Q: What is the target?

A: A bacterial ferredoxin, a small iron-sulfur protein that carries electrons.

Target sequence: MLVTFKKSGRSVDWTQSSYSLLEFAEEQGLSPAFSCRAGICSTCKTRLISGEVDYFEEPLDEPEAGEALLCCSKPLTDVVLDL

Starting binder, a 94-residue minibinder: SLRINRFLRRFDRIARGQDPRLRREIRRDQREFFEMLESPEGPRSFEEIVRHVENIMRKLRELFRNDPEARHRAKQLFSRESIFLIRRWRARNQ

In silico complex, binder last:
């Protein structure tokens, strides 16, 4: 699965060892917004331009369509994030 | 409460063998946070909840810095319990 960071112009293969899309983005040298890292706030909310994510931890409040909470999600398909 | 004590037993199992001082500190922080959520007064604001979560999550990452599998389990356990209690608090305060 391919994760594309549109603002950075980078595409990287998803690794199964990453805990979440937040950690994955940090491993690529990006600094996405976050606060709680626990699915309780919504500070890590990011525009999901294309693709689908799996919330392996159910968040307190689910985001709108076209958005993803990075700290508690993994890609289900190739994804394009507005990062 | 029985729920909080059950959570803490599970946390103790995951944290077995880790730094005992930091483990005790996190255990105390988790108990205090959950007791606040269960109390009649509850938290003063959602911001107070988030601050407690941030502090505990930071300490969990430090405690399990060399064991990412245990770190993920401890995070999931804490997040699930927190969300359950927050939802109950919201329902109680409508």

Q: Where is the site?

A: Mostly on the target's loops, around Tyr19, Ser35 to Cys41 and Phe56 to Asp61, facing the binder's third and fourth helices. Structures and outcomes alike are computed, so every effect on binding is a presumably reasonable guess rather than a measurement. Each variant is compared with the parent, the best design so far.

Q: If the binder carried p.Val53Ile and p.Lys75Leu, would binding get stronger?

A: No, it is predicted to weaken. Ile53 adds contact with target Cys36, but Leu75, resting against target Tyr19, cannot make lysine's hydrogen bond to the target's Arg37 backbone or its salt bridge with Glu57. Those losses may dominate.

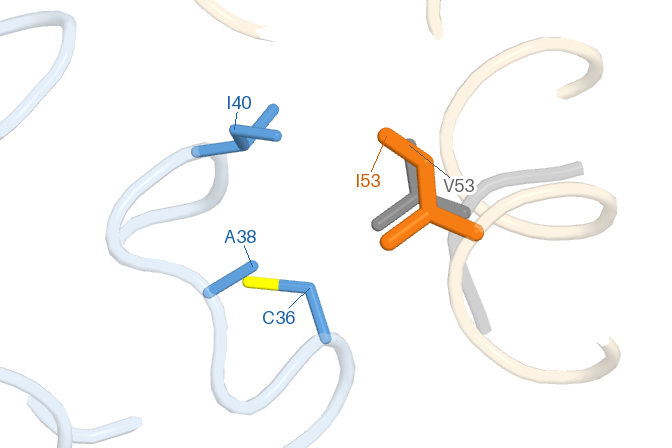
The p.Val53Ile substitution near target Cys36 and Ile40, with the old side chain gray, the new orange and target residues blue. Here and below, any dashes link polar atoms that lie close in one sampled model; the text goes by what most predictions agree on, which may be fewer bonds.

Q: Might the variant with p.Met57Asp and p.Lys75Tyr bind more poorly?

A: Yes, poorer binding is expected. Met57 lies against target Arg37 and Ala38, whereas the short, charged Asp57 only grazes that loop. Tyr75 also gives up lysine's polar bonds.

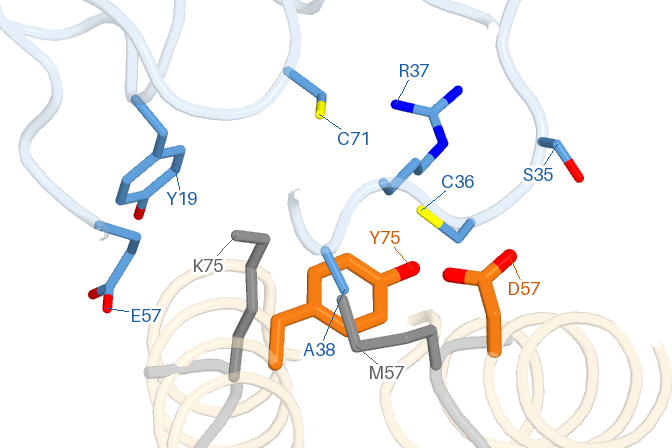
The p.Met57Asp and p.Lys75Tyr substitutions near target Arg37, Ala38 and Glu57.

Q: Do p.His72Phe and p.Ile83Tyr weaken or strengthen binding?

A: They weaken it greatly in the prediction. The parent's His72 meets target Tyr19, and Ile83 nestles among target Ile40, Pro59 and Leu60. Tyrosine may be too bulky there, but the variant cannot be placed reliably, so the cause is uncertain.

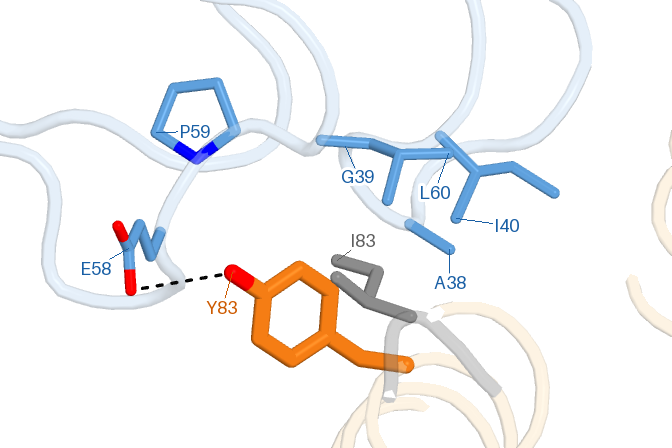
The p.Ile83Tyr substitution near target Ile40, Pro59 and Leu60.

Q: With p.Arg61Asn and p.His72Leu, would binding get stronger?

A: No, the prediction is weaker. Leu72 still meets target Tyr19. Asn61 removes a positive charge beside target Arg37 but also loses contact with it, perhaps cancelling any relief.

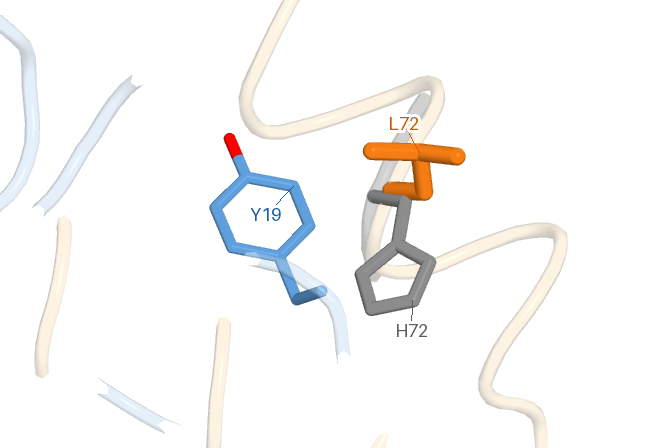
The p.His72Leu substitution beside target Tyr19.

Q: Might p.Lys75Arg with p.Gln76Met bind more poorly?

A: No, it is expected to bind better and becomes the parent. Arg75 keeps lysine's bonds, hydrogen-bonds to the target's Cys71 backbone and touches Ala38. Met76 only brushes target Glu57, where glutamine sits closer, so arginine's broad bonding tip is the likelier help.

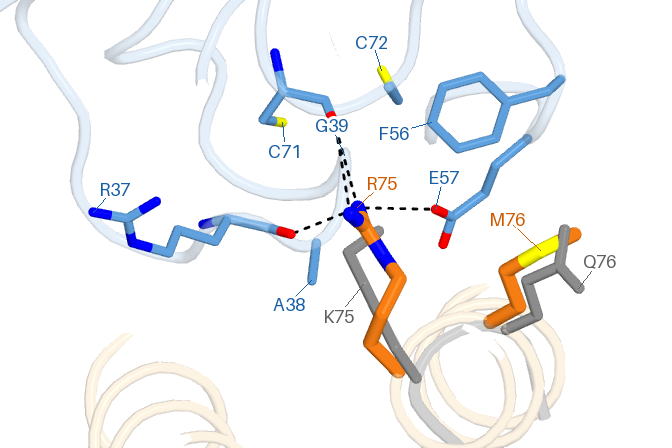
The p.Lys75Arg and p.Gln76Met substitutions near target Arg37, Glu57 and Cys71.

Q: Do p.Glu69Lys, p.Arg87Thr and p.Arg90Tyr weaken or strengthen binding?

A: They sharply weaken predicted binding. Glu69 only skims target Tyr19, but Arg87 hydrogen-bonds to the target's Pro59 and Leu60 backbone, and Arg90 pairs with target Asp61. Removing both arginines plausibly frees this acidic loop, though no dependable arrangement emerges to show it.

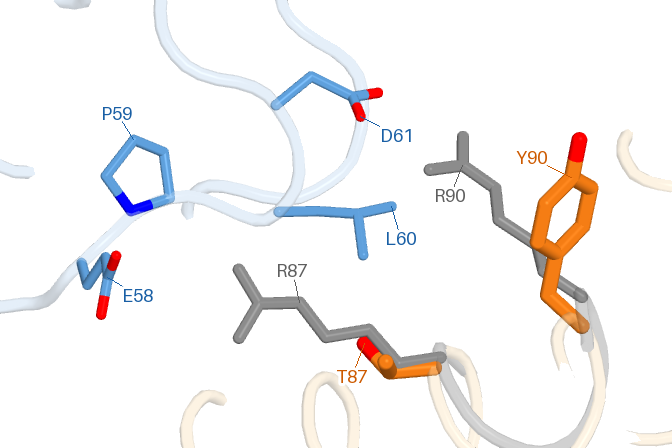
The p.Arg87Thr and p.Arg90Tyr substitutions, overlaid on the parent's pose, near target Pro59, Leu60 and Asp61.

Q: If the binder carried p.Glu32Arg, p.Arg61Phe and p.Met76Gln, would binding get stronger?

A: Yes, it is predicted to, and all three carry forward. Phe61 lies against target Glu23 and Arg37 without arginine's charge repulsion, while binder Arg71 takes over the salt bridge to Glu23. The restored Gln76 hydrogen-bonds to the target's Phe56 backbone, and Arg32 has no lasting contact. Binder Pro68 now meets target Tyr19, and Arg75 shifts toward target Glu23 and Phe56. The credit cannot be divided.

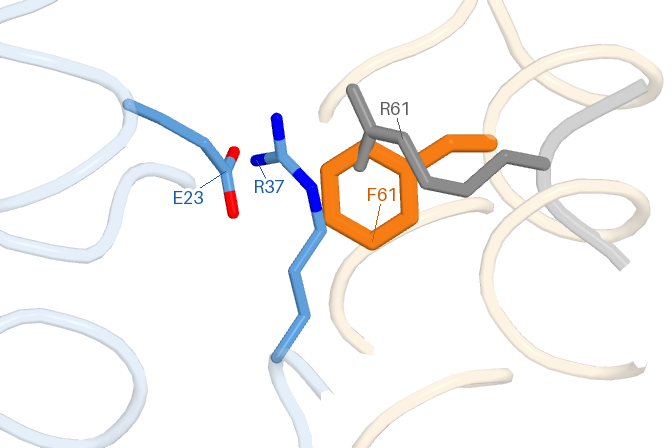
The p.Arg61Phe substitution beside target Glu23 and Arg37.

Q: Might p.Phe61Arg with p.Arg75Lys bind more poorly?

A: Yes, it is expected to. Arg61 again puts like charge beside target Arg37. Lys75 hydrogen-bonds to the target's backbone, but both Arg75's and Arg71's salt bridges to target Glu23 disappear.

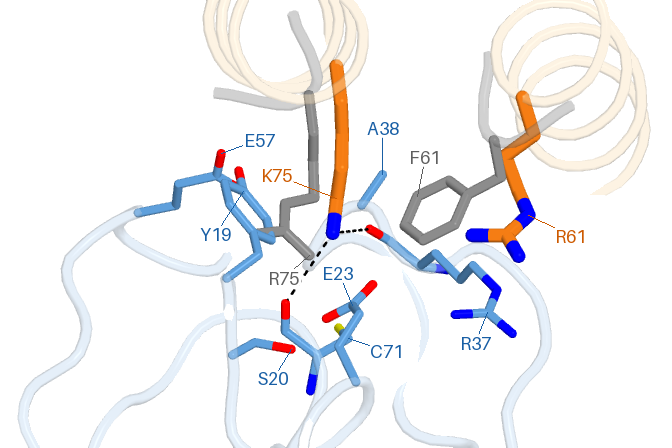
The p.Phe61Arg and p.Arg75Lys substitutions near target Glu23, Arg37 and Cys71.

Q: Do p.Glu54Lys, p.Arg75Ser and p.Ile86Val weaken or strengthen binding?

A: They weaken it, as modelled. Lys54 loses glutamate's hydrogen bond to target Ser35, Ser75 falls short of the target, and Val86 keeps target Leu60 but not Ile40. Any of these could contribute.

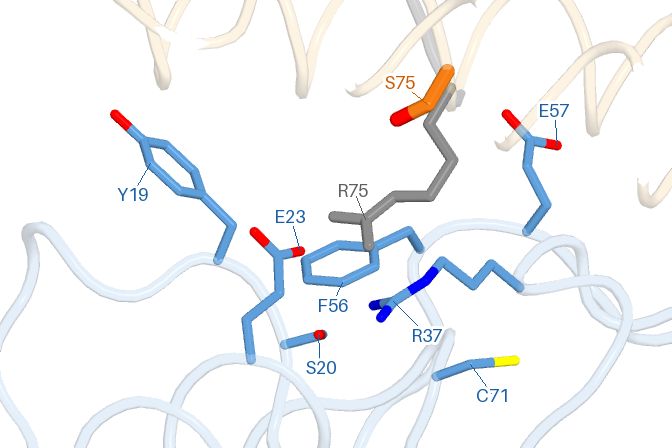
The p.Arg75Ser substitution near target Glu23 and Phe56.

Q: With p.Phe46Tyr, p.Arg80Asn and p.Ile83Val, would binding get stronger?

A: No, it is predicted to be much weaker. Tyr46 gains a hydrogen bond to the target's Ile40 backbone, and position 80 is marginal before and after. The smaller Val83 loses target Ile40 and Pro59, possibly leaving that hydrophobic patch underfilled.

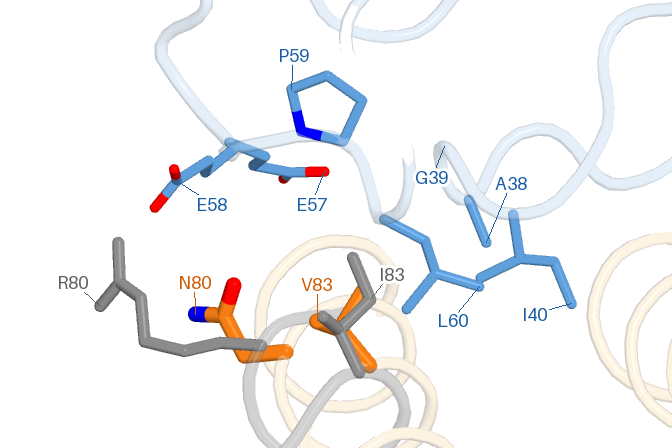
The p.Arg80Asn and p.Ile83Val substitutions near target Ile40, Glu57, Pro59 and Leu60.

Q: Might p.Phe61Arg, p.His72Phe and p.Ile83Lys together bind more poorly?

A: Yes, poorer binding is expected. Lys83 hydrogen-bonds to the target's Ala38 and Glu58 backbone, but brings charge into a greasy patch. Phe72 trades target Ser18 for Tyr19. Arg61 pairs with target Glu23, which binder Arg71 and Arg75 release, and crowds Arg37 with like charge.

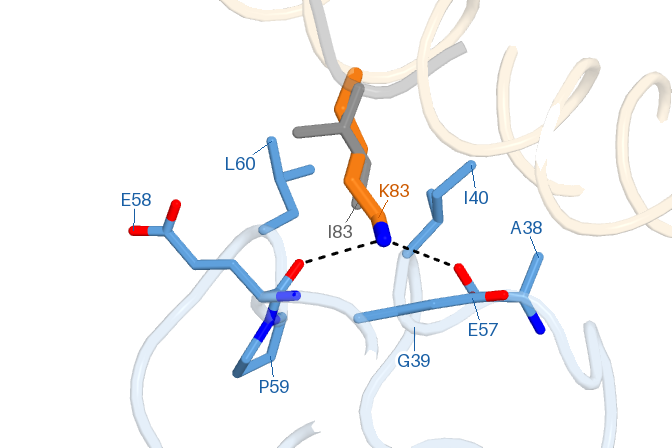
The p.Ile83Lys substitution near target Ala38, Ile40, Glu58 and Leu60.

Q: Do p.Pro40Glu, p.Phe61Arg and p.His72Phe weaken or strengthen binding?

A: They weaken predicted binding. Binder position 40 stays clear of the target, while Arg61 and Phe72 repeat their previous contacts, and Arg71 again loses target Glu23. Every return to Arg61 fares worse, suggesting that phenylalanine suits this spot, though it is never changed alone.

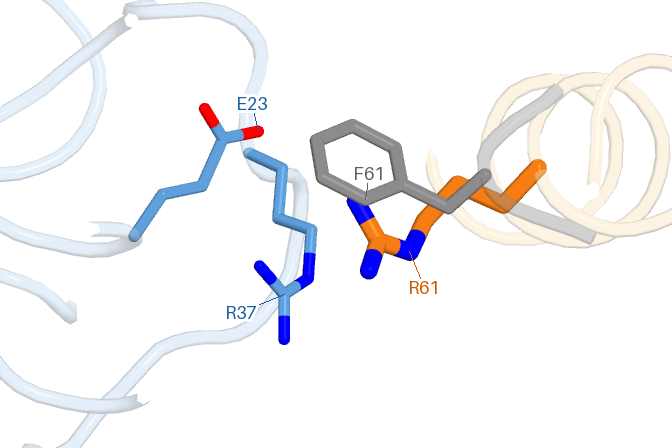
The p.Phe61Arg substitution beside target Glu23 and Arg37.

Q: If the binder carried p.Asn5Asp and p.Asn55Ser, would binding get stronger?

A: Yes, in the prediction, making this the parent. Neither position holds on to the target before or after. Elsewhere, binder Arg80 gains a salt bridge with target Glu57, while Phe46 and Ile83 lose target Ile40. The contacts do not readily explain the gain.

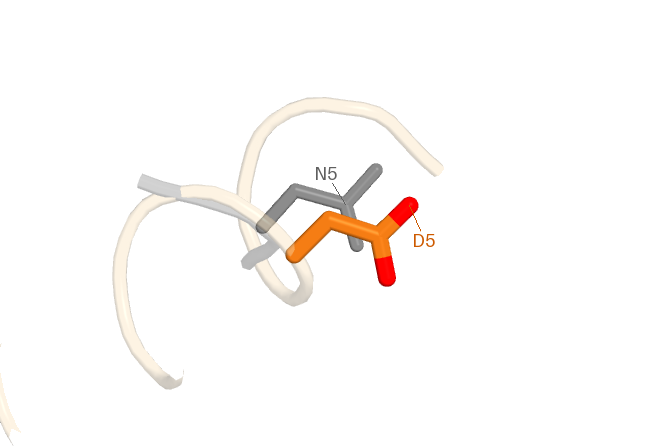
The p.Asn5Asp substitution, with no target residue near enough to draw.

Q: Might p.Val50Met with p.Arg73Glu bind more poorly?

A: Yes, that is the expectation. Met50 keeps valine's contact with target Cys41 and adds Cys36, while position 73 stays out of contact. Extra contact need not mean a better fit.

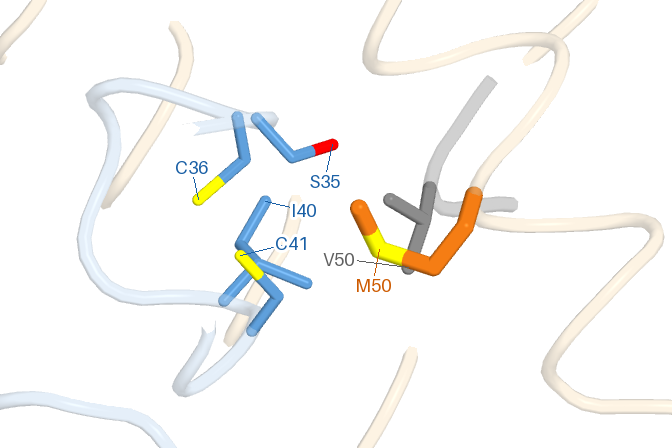
The p.Val50Met substitution near target Cys36 and Cys41.

Q: Do p.Arg16Glu, p.Val50Met and p.Arg73Glu weaken or strengthen binding?

A: They weaken it, as computed. Neither glutamate engages the target, and Met50 meets target Cys41 as valine does. Binder Phe61 slips off target Glu23, and Gln76 loses its packing against target Phe56.

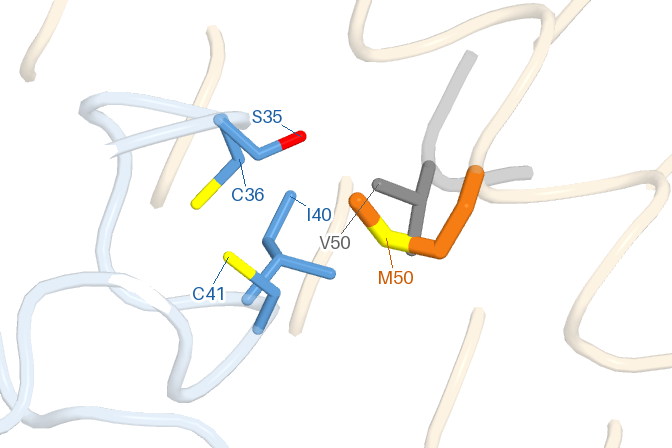
The p.Val50Met substitution near target Ile40 and Cys41.

Q: With p.Pro40Glu and p.Val50Met, would binding get stronger?

A: No, it is predicted to weaken. Glu40 is out of contact, and Met50 again meets target Cys41. Methionine is common to these three setbacks, so its length may disturb the seating against this loop, although no variant isolates it.

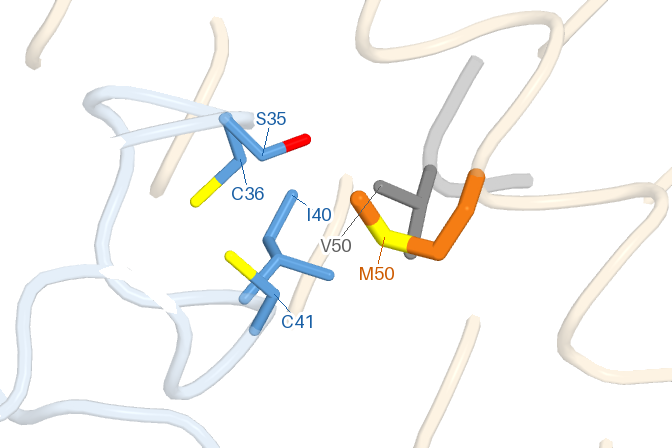
The p.Val50Met substitution near target Ser35, Cys36 and Cys41.

Q: Which design is best overall?

A: The one carrying p.Asn5Asp, p.Glu32Arg, p.Asn55Ser, p.Arg61Phe and p.Lys75Arg. Its predicted binding is far better than the starting binder's, with a confidently modelled interface.

Final sequence: SLRIDRFLRRFDRIARGQDPRLRREIRRDQRRFFEMLESPEGPRSFEEIVRHVESIMRKLFELFRNDPEARHRARQLFSRESIFLIRRWRARNQ

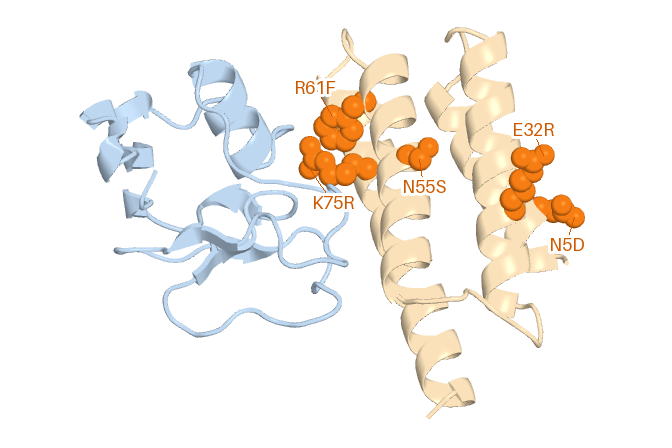
The final complex, target pale blue and binder pale orange, with side chains that differ from the start as orange spheres.

Q: What does this target want from a binder?

A: The predictions favor hydrophobic side chains of the right size: binder Phe46, Val53, Ile83 and Ile86 over the target's Ile40, Pro59 and Leu60 patch, compact Val50 against Cys41, and Met57 and uncharged Phe61 along Arg37.

Around these, they favor long polar side chains. Binder Arg71 and Arg75 pair with target Glu23, Arg80 with Glu57 and Arg90 with Asp61, while Glu54, Gln76 and Arg87 supply hydrogen bonds.

With the caution that substitutions always come in groups, the predictions argue against positive charge at binder position 61, short or uncharged residues at 75, methionine at 50, resizing or charging Ile83, and removing Arg87 and Arg90 together.